# Fitting an antibody to a Streptomyces I36 protein

A tryptophan, with its broad, flat double ring, sits in a loop of our target, a peptidase inhibitor family I36 protein from Streptomyces. Facing it is an antibody Fv, made of heavy-chain and light-chain variable domains. The structures here are computed, so every effect on binding is a prediction rather than a measurement.

Target: MLVRSLTALACGAVATLALGVSPASAAPAASCDGALVLWDNVNYNGTHICFGSWESESDLGKVSALPSGSMQDKTSSVQNLTDSAFCLFVDNNYAGDRFTVYAHTSIVDMRVPNPYWNDKISSVRPGSC

Starting design: VH: EVQLQQSGAELVKPGSSVKISCKTSGDNFNDYLVNWVKQSHGKSLEWIGNILPLYGTARYNQKFKGKATLTVDKSSSTAYIQLNSLTSEDSAVYYCARPVFTDGPDGLVLHYYWGQGTTLTVSS VL: DIVMTQSPASLSASVGDTVTITCRASEFIGIDLTWYQQKQGGSPQLLVYAASKLADAVPSRFSGSGSGTQFSLKINRLQPEDFGTYYCQHSQKSPSAFGGGTKLEIK

Modelled complex:
């Protein structure tokens, strides 16, 4: 995010920052207030990454999590604090099995919908699946 | 393509209540928020709140808590705002609006559908 | 609450001009900034979302830019149908808020 400019979303085509032509992968929001937050541990704990209402990420392995590392294949809980629905995908580039997280909803434990979903998410974009 | 059709203009007395409807068309009623917005004559737009139809969960601007109640009827794909204890300050045009994301040929596309507006006049 | 400050409040311009409208947020909102046009007698209509993405069917003479707290809407080669009132909005956190509007009048 950024300072903008700097990390500038200079390329962009598209509906989202996530089309892969962005010179940097979408950066997490400067704070997780009002964001989609993907958490490594259940109950909204641990390593995490945040996305704003309009942000996409085609490869969670390419972006830094907080405090460090990556959220690739680690998501165990989700908070959607935005006005946007998000579609969460098992594979990079918005592919594979997918799951909708509606605006202002949370999933305290990804295993509860189905154990399959835990530690699987690789890409996200705004909008329901 | 999704259309939002609001109920007609209301002329009411102070102290009464009114319920304005916003009927949607299309298959995505449950998936996306319905926002409600007030526009007083000659003034900017004010966000009142929104509601997620899937769960019926509403969020309010603190300024409108106690004034407005948001509800939905999933079977008719209709959202409602009820305004209580009306005064002349409640006279305004009220809009429903829905941001809906769809896939397009060049990626994700936002459509932001607005109802035609409902004029509320509170007159003694 | 996040306050959106929009300027100018009104603007007169001639057909063919290029105009720029600005919007400033009191707190960082990333790219969570939407622009609307409201013609007289009508509802607001989406022009730009995510600070810079044009809505469907919006002419390419419109463009949005900015991130963080400072945003602009630019209209090139102004046409008669472009007059009306323009609003910015954030939904970064509750409550969502609109700017005060910019009334664009054609000379």
């Amino acid at each position: 995010m950024l300072v903008r400019s700097l990390t500038a979303l200079a390329c962009g085509a598209v509906a989202t920052l996530a089309l892969g032509v962005s010179p940097a992968s979408a950066a997490p929001a400067a704070s997780c207030d009002g964001a989609l937050v993907l958490w490594d541990n259940v109950n909204y704990n641990g390593t995490h990454i945040c996305f704003g209402s309009w942000e996409s990420e085609s490869d969670l392995g390419k972006v830094s999590a907080l405090p460090s590392g990556s959220m690739q294949d680690k998501t165990s809980s989700v908070q959607n604090l935005t006005d946007s629905a998000f579609c969460l995908f098992v594979d990079n580039n918005y592919a594979g099995d997918r799951f909708t997280v509606y605006a202002h909803t949370s999933i305290v434990d990804m295993r509860v919908p189905n154990p399959y979903w835990n530690d699987k998410i690789s890409s996200v974009r705004p909008g329901s699946c | 393509e999704v259309q939002l059709q609001q109920s007609g203009a209301e002329l009411v007395k102070p102290g009464s209540s009114v319920k304005i409807s916003c009927k949607t068309s299309g298959d995505n009623f449950n998936d996306y928020l319905v926002n409600w917005v007030k526009q007083s004559h000659g003034k900017s737009l004010e966000w009142i709140g929104n509601i997620l139809p899937l769960y019926g969960t509403a969020r309010y601007n603190q300024k409108f808590k106690g004034k407005a109640t948001l509800t939905v009827d999933k079977s008719s794909s209709t959202a409602y705002i009820q305004l209580n204890s009306l005064t002349s300050e409640d006279s305004a045009v009220y809009y429903c609006a829905r941001p809906v994301f769809t896939d397009g040929p060049d990626g994700l596309v936002l459509h932001y559908y607005w109802g035609q507006g409902t004029t509320l006049t509170v007159s003694s | 609450d996040i306050v959106m400050t929009q300027s100018p409040a009104s603007l007169s311009a001639s057909v063919g001009d290029t105009v720029t409208i600005t919007c400033r947020a009191s707190e960082f909102i990333g790219i969570d900034l939407t622009w609307y046009q409201q013609k007289q007698g009508g509802s607001p209509q989406l022009l730009v979302y995510a600070a810079s993405k044009l809505a469907d069917a919006v002419p390419s003479r419109f463009s949005g830019s900015g991130s963080g707290t400072q945003f602009s809407l630019k209209i090139n080669r102004l046409q008669p149908e472009d007059f009306g009132t323009y609003y910015c909005q954030h939904s970064q956190k509750s409550p969502s808020a609109f700017g005060g509007g910019t009334k664009l009048e054609i000379k």

Numbering runs sequentially along each chain, without an antibody scheme. That tryptophan is target W54, and both antibody chains initially touch it. The heavy chain also meets target D83, Y102 to T105 and R125 to S128, while the light chain reaches target D33. Each round makes swaps in the running best and is judged against it.

## Round 1: light-chain Q92K

Would light-chain Q92K hurt how this antibody sticks to the target?

Prediction: No, it should help, and the swap is carried forward.

In CDR-L3, glutamine and lysine both hydrogen-bond to the backbone of target D33, although the pose shifts. Lysine adds a positive charge near that acidic residue, which may explain the gain.

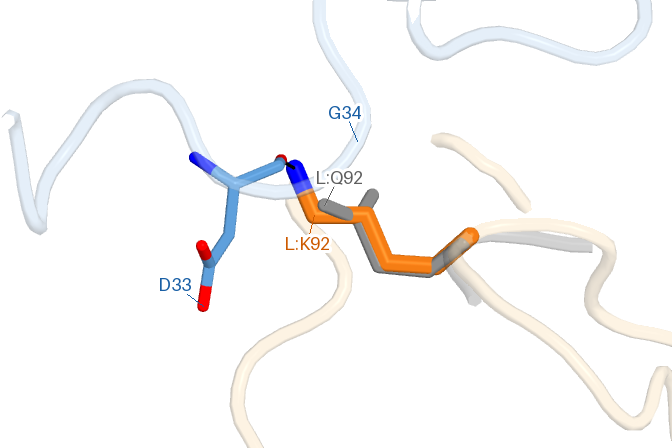
Light-chain Q92K by target D33 and G34, with the old binder laid onto the new pose, the old side chain gray, the new one orange and target residues blue. Each close-up shows one of several predicted models, with close polar atoms joined by dashes; the discussion ignores those that don't recur across predictions.

## Round 2: heavy-chain F101T and light-chain D32P/K92R

Does heavy-chain F101T with light-chain D32P/K92R tend to improve binding or spoil it?

Prediction: It is expected to spoil it badly, so the running best stands.

Beforehand, heavy-chain F101 lies against target W54, P126 and G127, light-chain D32 touches target W54, and light-chain K92 bonds to target D33. The variant cannot be placed reliably. Losing a ring or constraining CDR-L1 with proline could be costly, but no swap can be singled out.

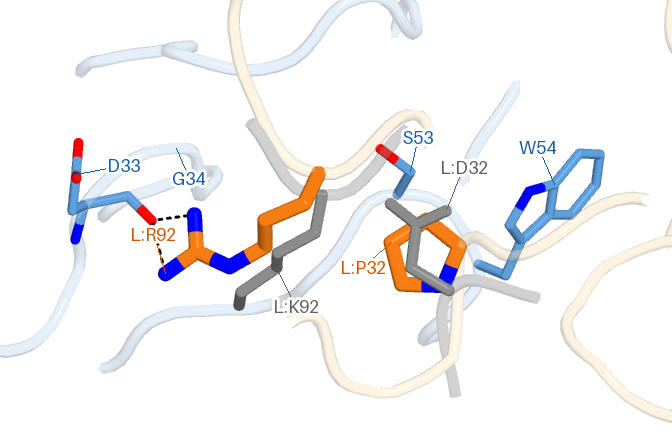
Light-chain D32P/K92R with target D33, G34, S53 and W54.

## Round 3: heavy-chain L108P

Suppose heavy-chain L108P were present. Would we have a poorer binder?

Prediction: No, a better one in the model, and it becomes the running best.

This CDR-H3 leucine touches target R125, whereas proline meets both R125 and P126. As the pose adjusts, heavy-chain Y32 gains contact with target A85, and heavy-chain L52 with target Y102. Proline's compact ring may fit this strand well while steadying its own loop.

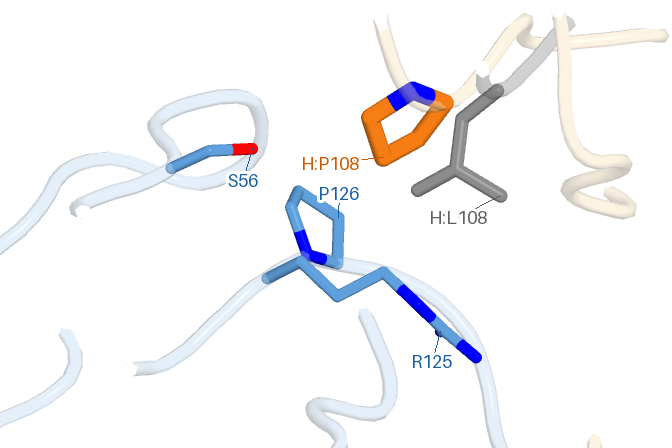
Heavy-chain L108P with target S56, R125 and P126.

## Round 4: heavy-chain L33V and light-chain I31L/S91K

True or false: heavy-chain L33V with light-chain I31L/S91K weakens binding.

Prediction: False, computed binding grows stronger, and all three swaps are kept.

In CDR-H1, the shorter valine draws back from target D83 and A103. In CDR-L1, leucine settles against target W54, which isoleucine only grazes. Light-chain position 91 hardly reaches target D83 before or after.

The pose moves, and heavy-chain N50 gains a hydrogen bond to target D83. Meanwhile heavy-chain Y32 leaves target A85, and heavy-chain F101 and L110 leave target W54. The new contacts may outweigh those lost, but the credit belongs to the set.

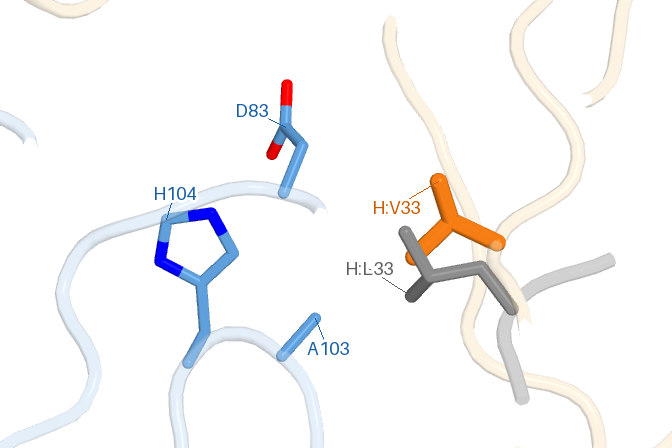
Heavy-chain L33V with target D83, A103 and H104.

## Round 5: light-chain A50V

Would light-chain A50V loosen the antibody's hold?

Prediction: Yes, it is predicted to hurt, so alanine stays.

In CDR-L2, valine keeps alanine's contact with target W54 and adds target E55. The pose shifts, bringing heavy-chain P99 and F101 onto target W54 and pairing heavy-chain D103 with target R125. However, light-chain L31 and D32 lose target W54. The extra bulk probably disturbs the light chain's fit around the ring.

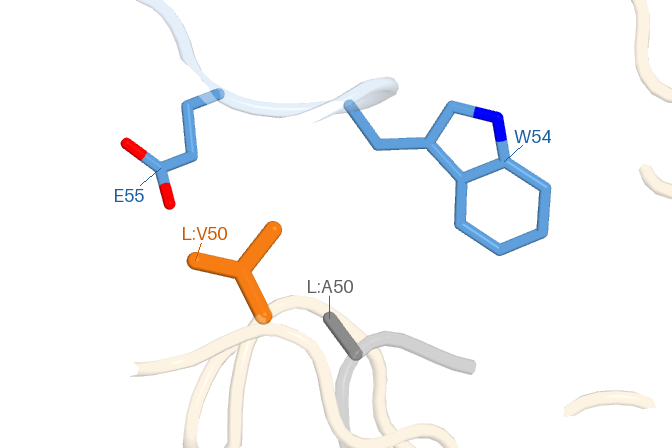
Light-chain A50V with target W54 and E55.

## Round 6: light-chain K92H

Can you tell whether light-chain K92H improves or spoils binding?

Prediction: It is expected to spoil it, and lysine is retained.

Lysine rests against target D33, hydrogen-bonds to its backbone and makes a backbone-to-backbone bond with target G34. Histidine scarcely reaches either residue. Being shorter and mostly uncharged, it seems less suited to this acidic spot.

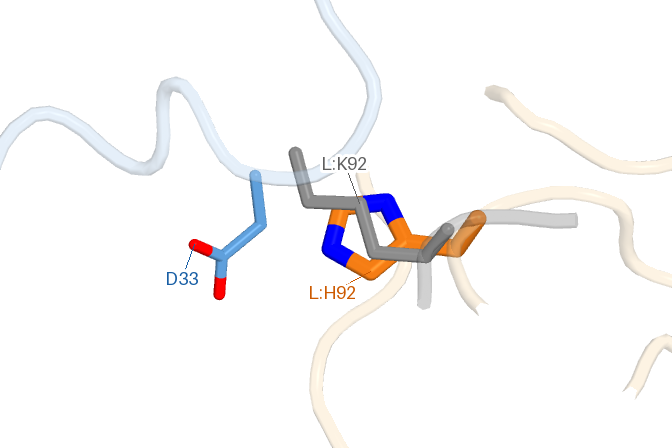
Light-chain K92H with target D33.

## Round 7: heavy-chain N50G/R59N/D103K

Suppose we make heavy-chain N50G/R59N/D103K. Is the result a poorer binder?

Prediction: Yes, a far poorer one as modelled, and the set is dropped.

In the running best, heavy-chain N50 and R59 both bond to target D83, and R59 also holds target H104. Heavy-chain D103 only brushes target R125. No dependable pose emerges for the variant. Removing both partners of target D83 is a plausible cause, though the swaps are not separated here.

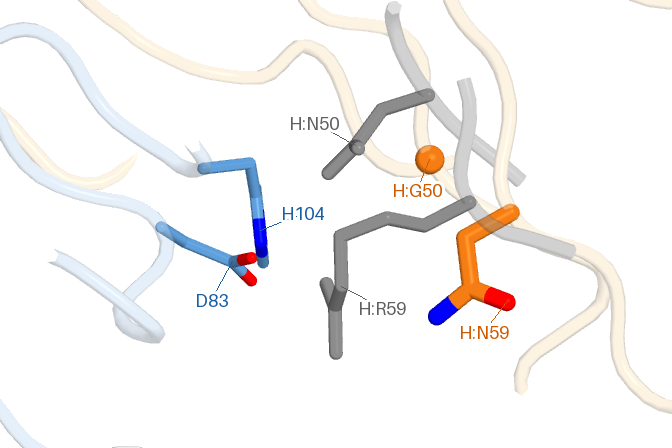
Heavy-chain N50G/R59N with target D83 and H104.

## Round 8: heavy-chain V33D and light-chain F28Y/Y49F

True or false: heavy-chain V33D with light-chain F28Y/Y49F makes a weaker binder.

Prediction: True, computed binding is much weaker, and none is kept.

The new aspartate presses against target D83, putting two negative charges together. Light-chain Y28 only skims target A29, and light-chain F49 preserves the contact with target W54. As the pose moves, the heavy chain gains hydrogen bonds to the target backbone at A85 and A103 but loses one at S128. Repulsion is the likeliest culprit, without being isolated.

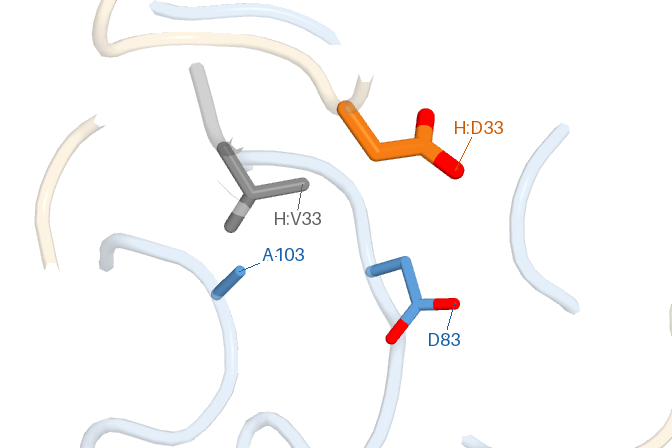
Heavy-chain V33D with target D83 and A103.

## Round 9: heavy-chain Y32D

Would heavy-chain Y32D hurt attachment to the target?

Prediction: Yes, it is predicted to hurt severely, so tyrosine stays.

This CDR-H1 tyrosine covers target G127 and hydrogen-bonds to the backbone of target S128. Aspartate gives up both interactions, and in the shifted pose heavy-chain P108 loses target P126. Glycine leaves its backbone accessible, which may suit a broad ring much better than a short, charged group.

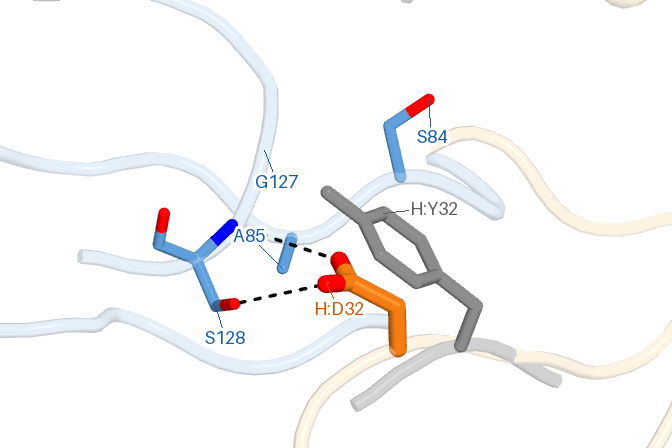
Heavy-chain Y32D with target S84, A85, G127 and S128.

## Round 10: light-chain Y49V

Which way does light-chain Y49V tend to move binding?

Prediction: It should make binding worse, and the swap is discarded.

Although it belongs to the framework, this tyrosine lies against target W54. Valine makes no lasting target contact, and the pose changes. It is presumably too short to stand in for the aromatic ring.

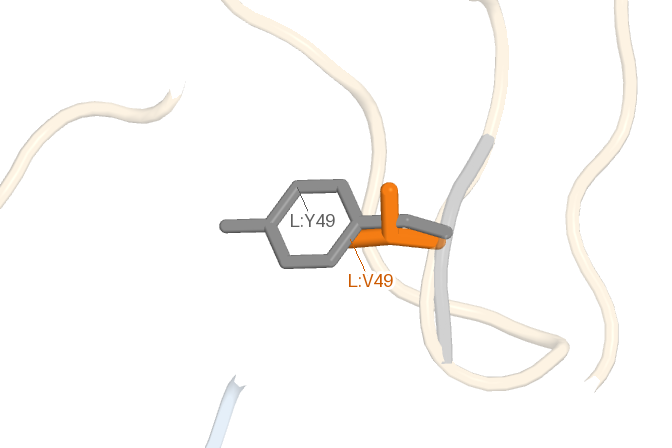
Light-chain Y49V, with the old binder laid onto the new pose and no target residue near enough to draw.

## Round 11: heavy-chain L52R/L54H/F101R

Imagine heavy-chain L52R/L54H/F101R in place. Would the antibody bind less well?

Prediction: Yes, far less well in the model, leaving the running best unchanged.

Before the swaps, heavy-chain L54 rests on target Y102, heavy-chain L52 just grazes that area, and heavy-chain F101 covers target P126 and G127. The variant has no trustworthy pose. Polar and charged groups may suit these largely nonpolar contacts poorly, but their separate costs are unknown.

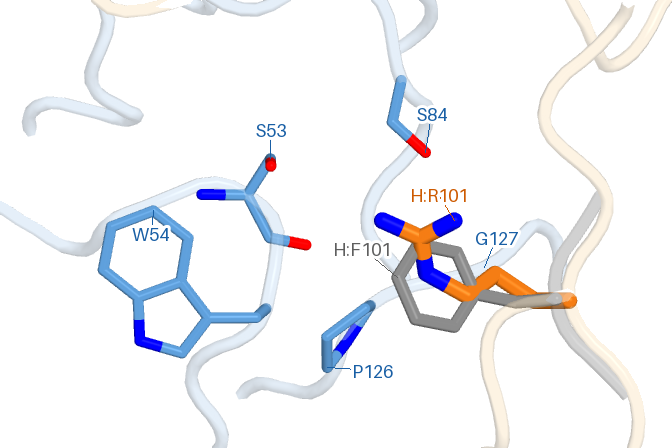
Heavy-chain F101R, with the variant laid onto the earlier design's pose, by target S53, W54, S84, P126 and G127.

## Round 12: heavy-chain Y55L

True or false: heavy-chain Y55L weakens binding.

Prediction: True, modelled binding weakens, and tyrosine remains.

In CDR-H2, tyrosine leans on target T105, which leucine hardly reaches. Light-chain L31 also loses target W54. New heavy-chain contacts with target W54 and R125 apparently fail to compensate, suggesting that tyrosine's reach matters.

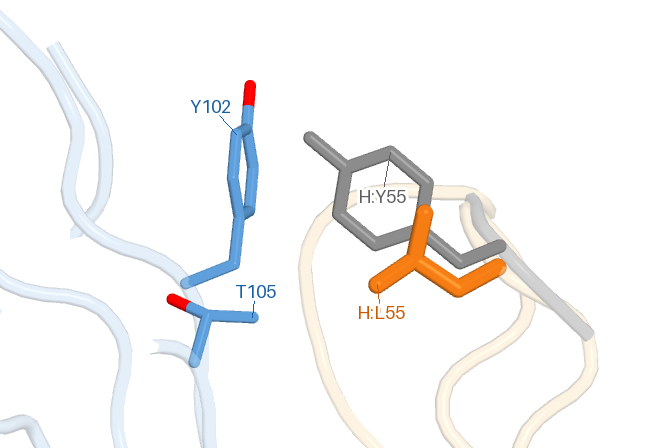
Heavy-chain Y55L with target Y102 and T105.

## Round 13: light-chain L31E

Would light-chain L31E hurt how the antibody sticks?

Prediction: No, there is likely no real effect, and the running best keeps leucine.

Both side chains lie against target W54. Glutamate's carbon stem may supply the contact while its charged tip stays in water.

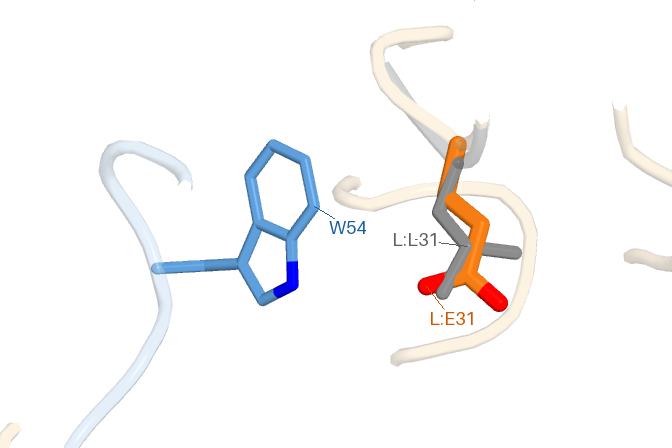
Light-chain L31E with target W54.

## Round 14: heavy-chain R59I

Would you say heavy-chain R59I improves binding or spoils it?

Prediction: It is expected to spoil it greatly, so arginine stays.

This CDR-H2 arginine forms a salt bridge with target D83, and both touches and hydrogen-bonds to target H104. Isoleucine keeps only the packing against H104. Contacts with target W54 also pass from light-chain L31 and D32 to heavy-chain F101 and L110. Nonpolar contact seems a poor substitute for arginine's polar bonds.

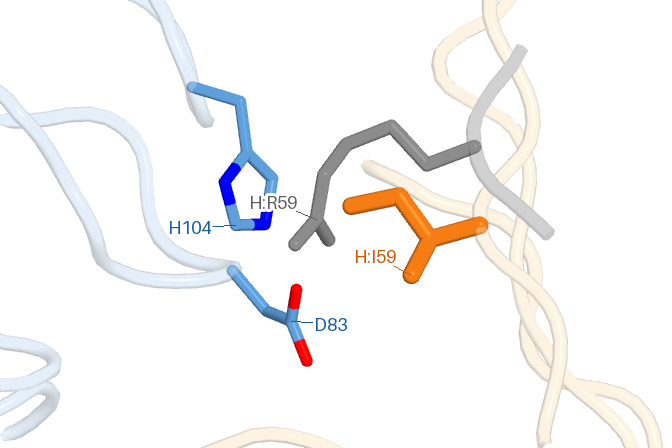
Heavy-chain R59I with target D83 and H104.

## Round 15: heavy-chain R59Y

Suppose heavy-chain R59Y were present. Would this be a poorer binder?

Prediction: Yes, a much poorer one as computed, and it is set aside.

Tyrosine also touches target H104, but despite its hydroxyl it replaces neither the hydrogen bond nor the salt bridge to target D83. Light-chain L31 and D32 again leave target W54. Taken with isoleucine, this points to arginine's charge and bonding geometry.

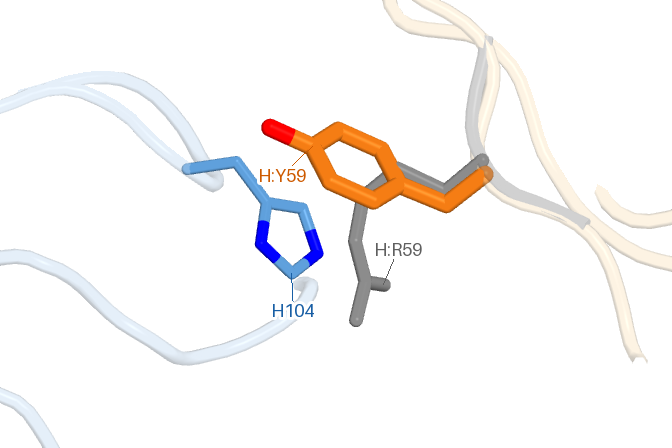
Heavy-chain R59Y by target H104, with the old binder laid onto the new pose.

## The resulting design

The overall best comes from round 4 and carries heavy-chain L33V/L108P and light-chain I31L/S91K/Q92K. It is predicted to bind far better than the start, with a confidently modelled interface.

Final design: VH: EVQLQQSGAELVKPGSSVKISCKTSGDNFNDYVVNWVKQSHGKSLEWIGNILPLYGTARYNQKFKGKATLTVDKSSSTAYIQLNSLTSEDSAVYYCARPVFTDGPDGPVLHYYWGQGTTLTVSS VL: DIVMTQSPASLSASVGDTVTITCRASEFIGLDLTWYQQKQGGSPQLLVYAASKLADAVPSRFSGSGSGTQFSLKINRLQPEDFGTYYCQHKKKSPSAFGGGTKLEIK

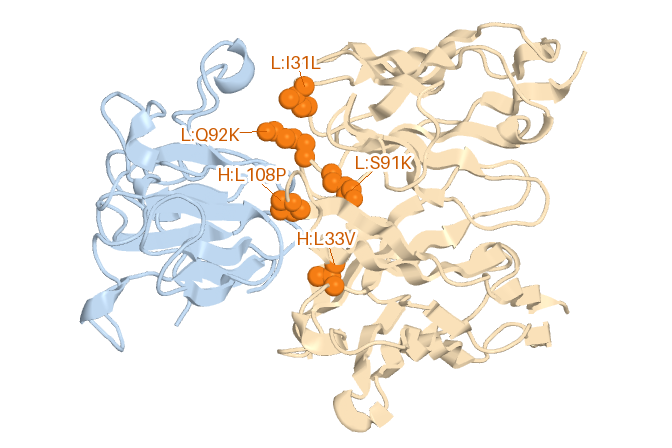
The whole final complex, with the target pale blue, the binder pale orange and side chains that differ from the start as orange spheres.

## What does this target want?

The predictions favor positive side chains at two acidic spots. Target D83 calls for arginine at heavy-chain 59, accompanied by a hydrogen bond from heavy-chain N50. Target D33 suits lysine at light-chain 92, while neighboring light-chain K93 supplies the salt bridge.

Along target R125 to S128, they favor proline at heavy-chain 108 and tyrosine at heavy-chain 32, and at target T105, tyrosine at heavy-chain 55. Heavy-chain L54 and F101 provide nonpolar contacts that look worth keeping, though neither is tested alone. Around target W54, they favor an aromatic ring at light-chain 49 and a small side chain at light-chain 50, while light-chain 31 accepts leucine or glutamate.

They argue against placing an acid beside target D83, crowding target W54, or trading the contacting tyrosines for shorter side chains.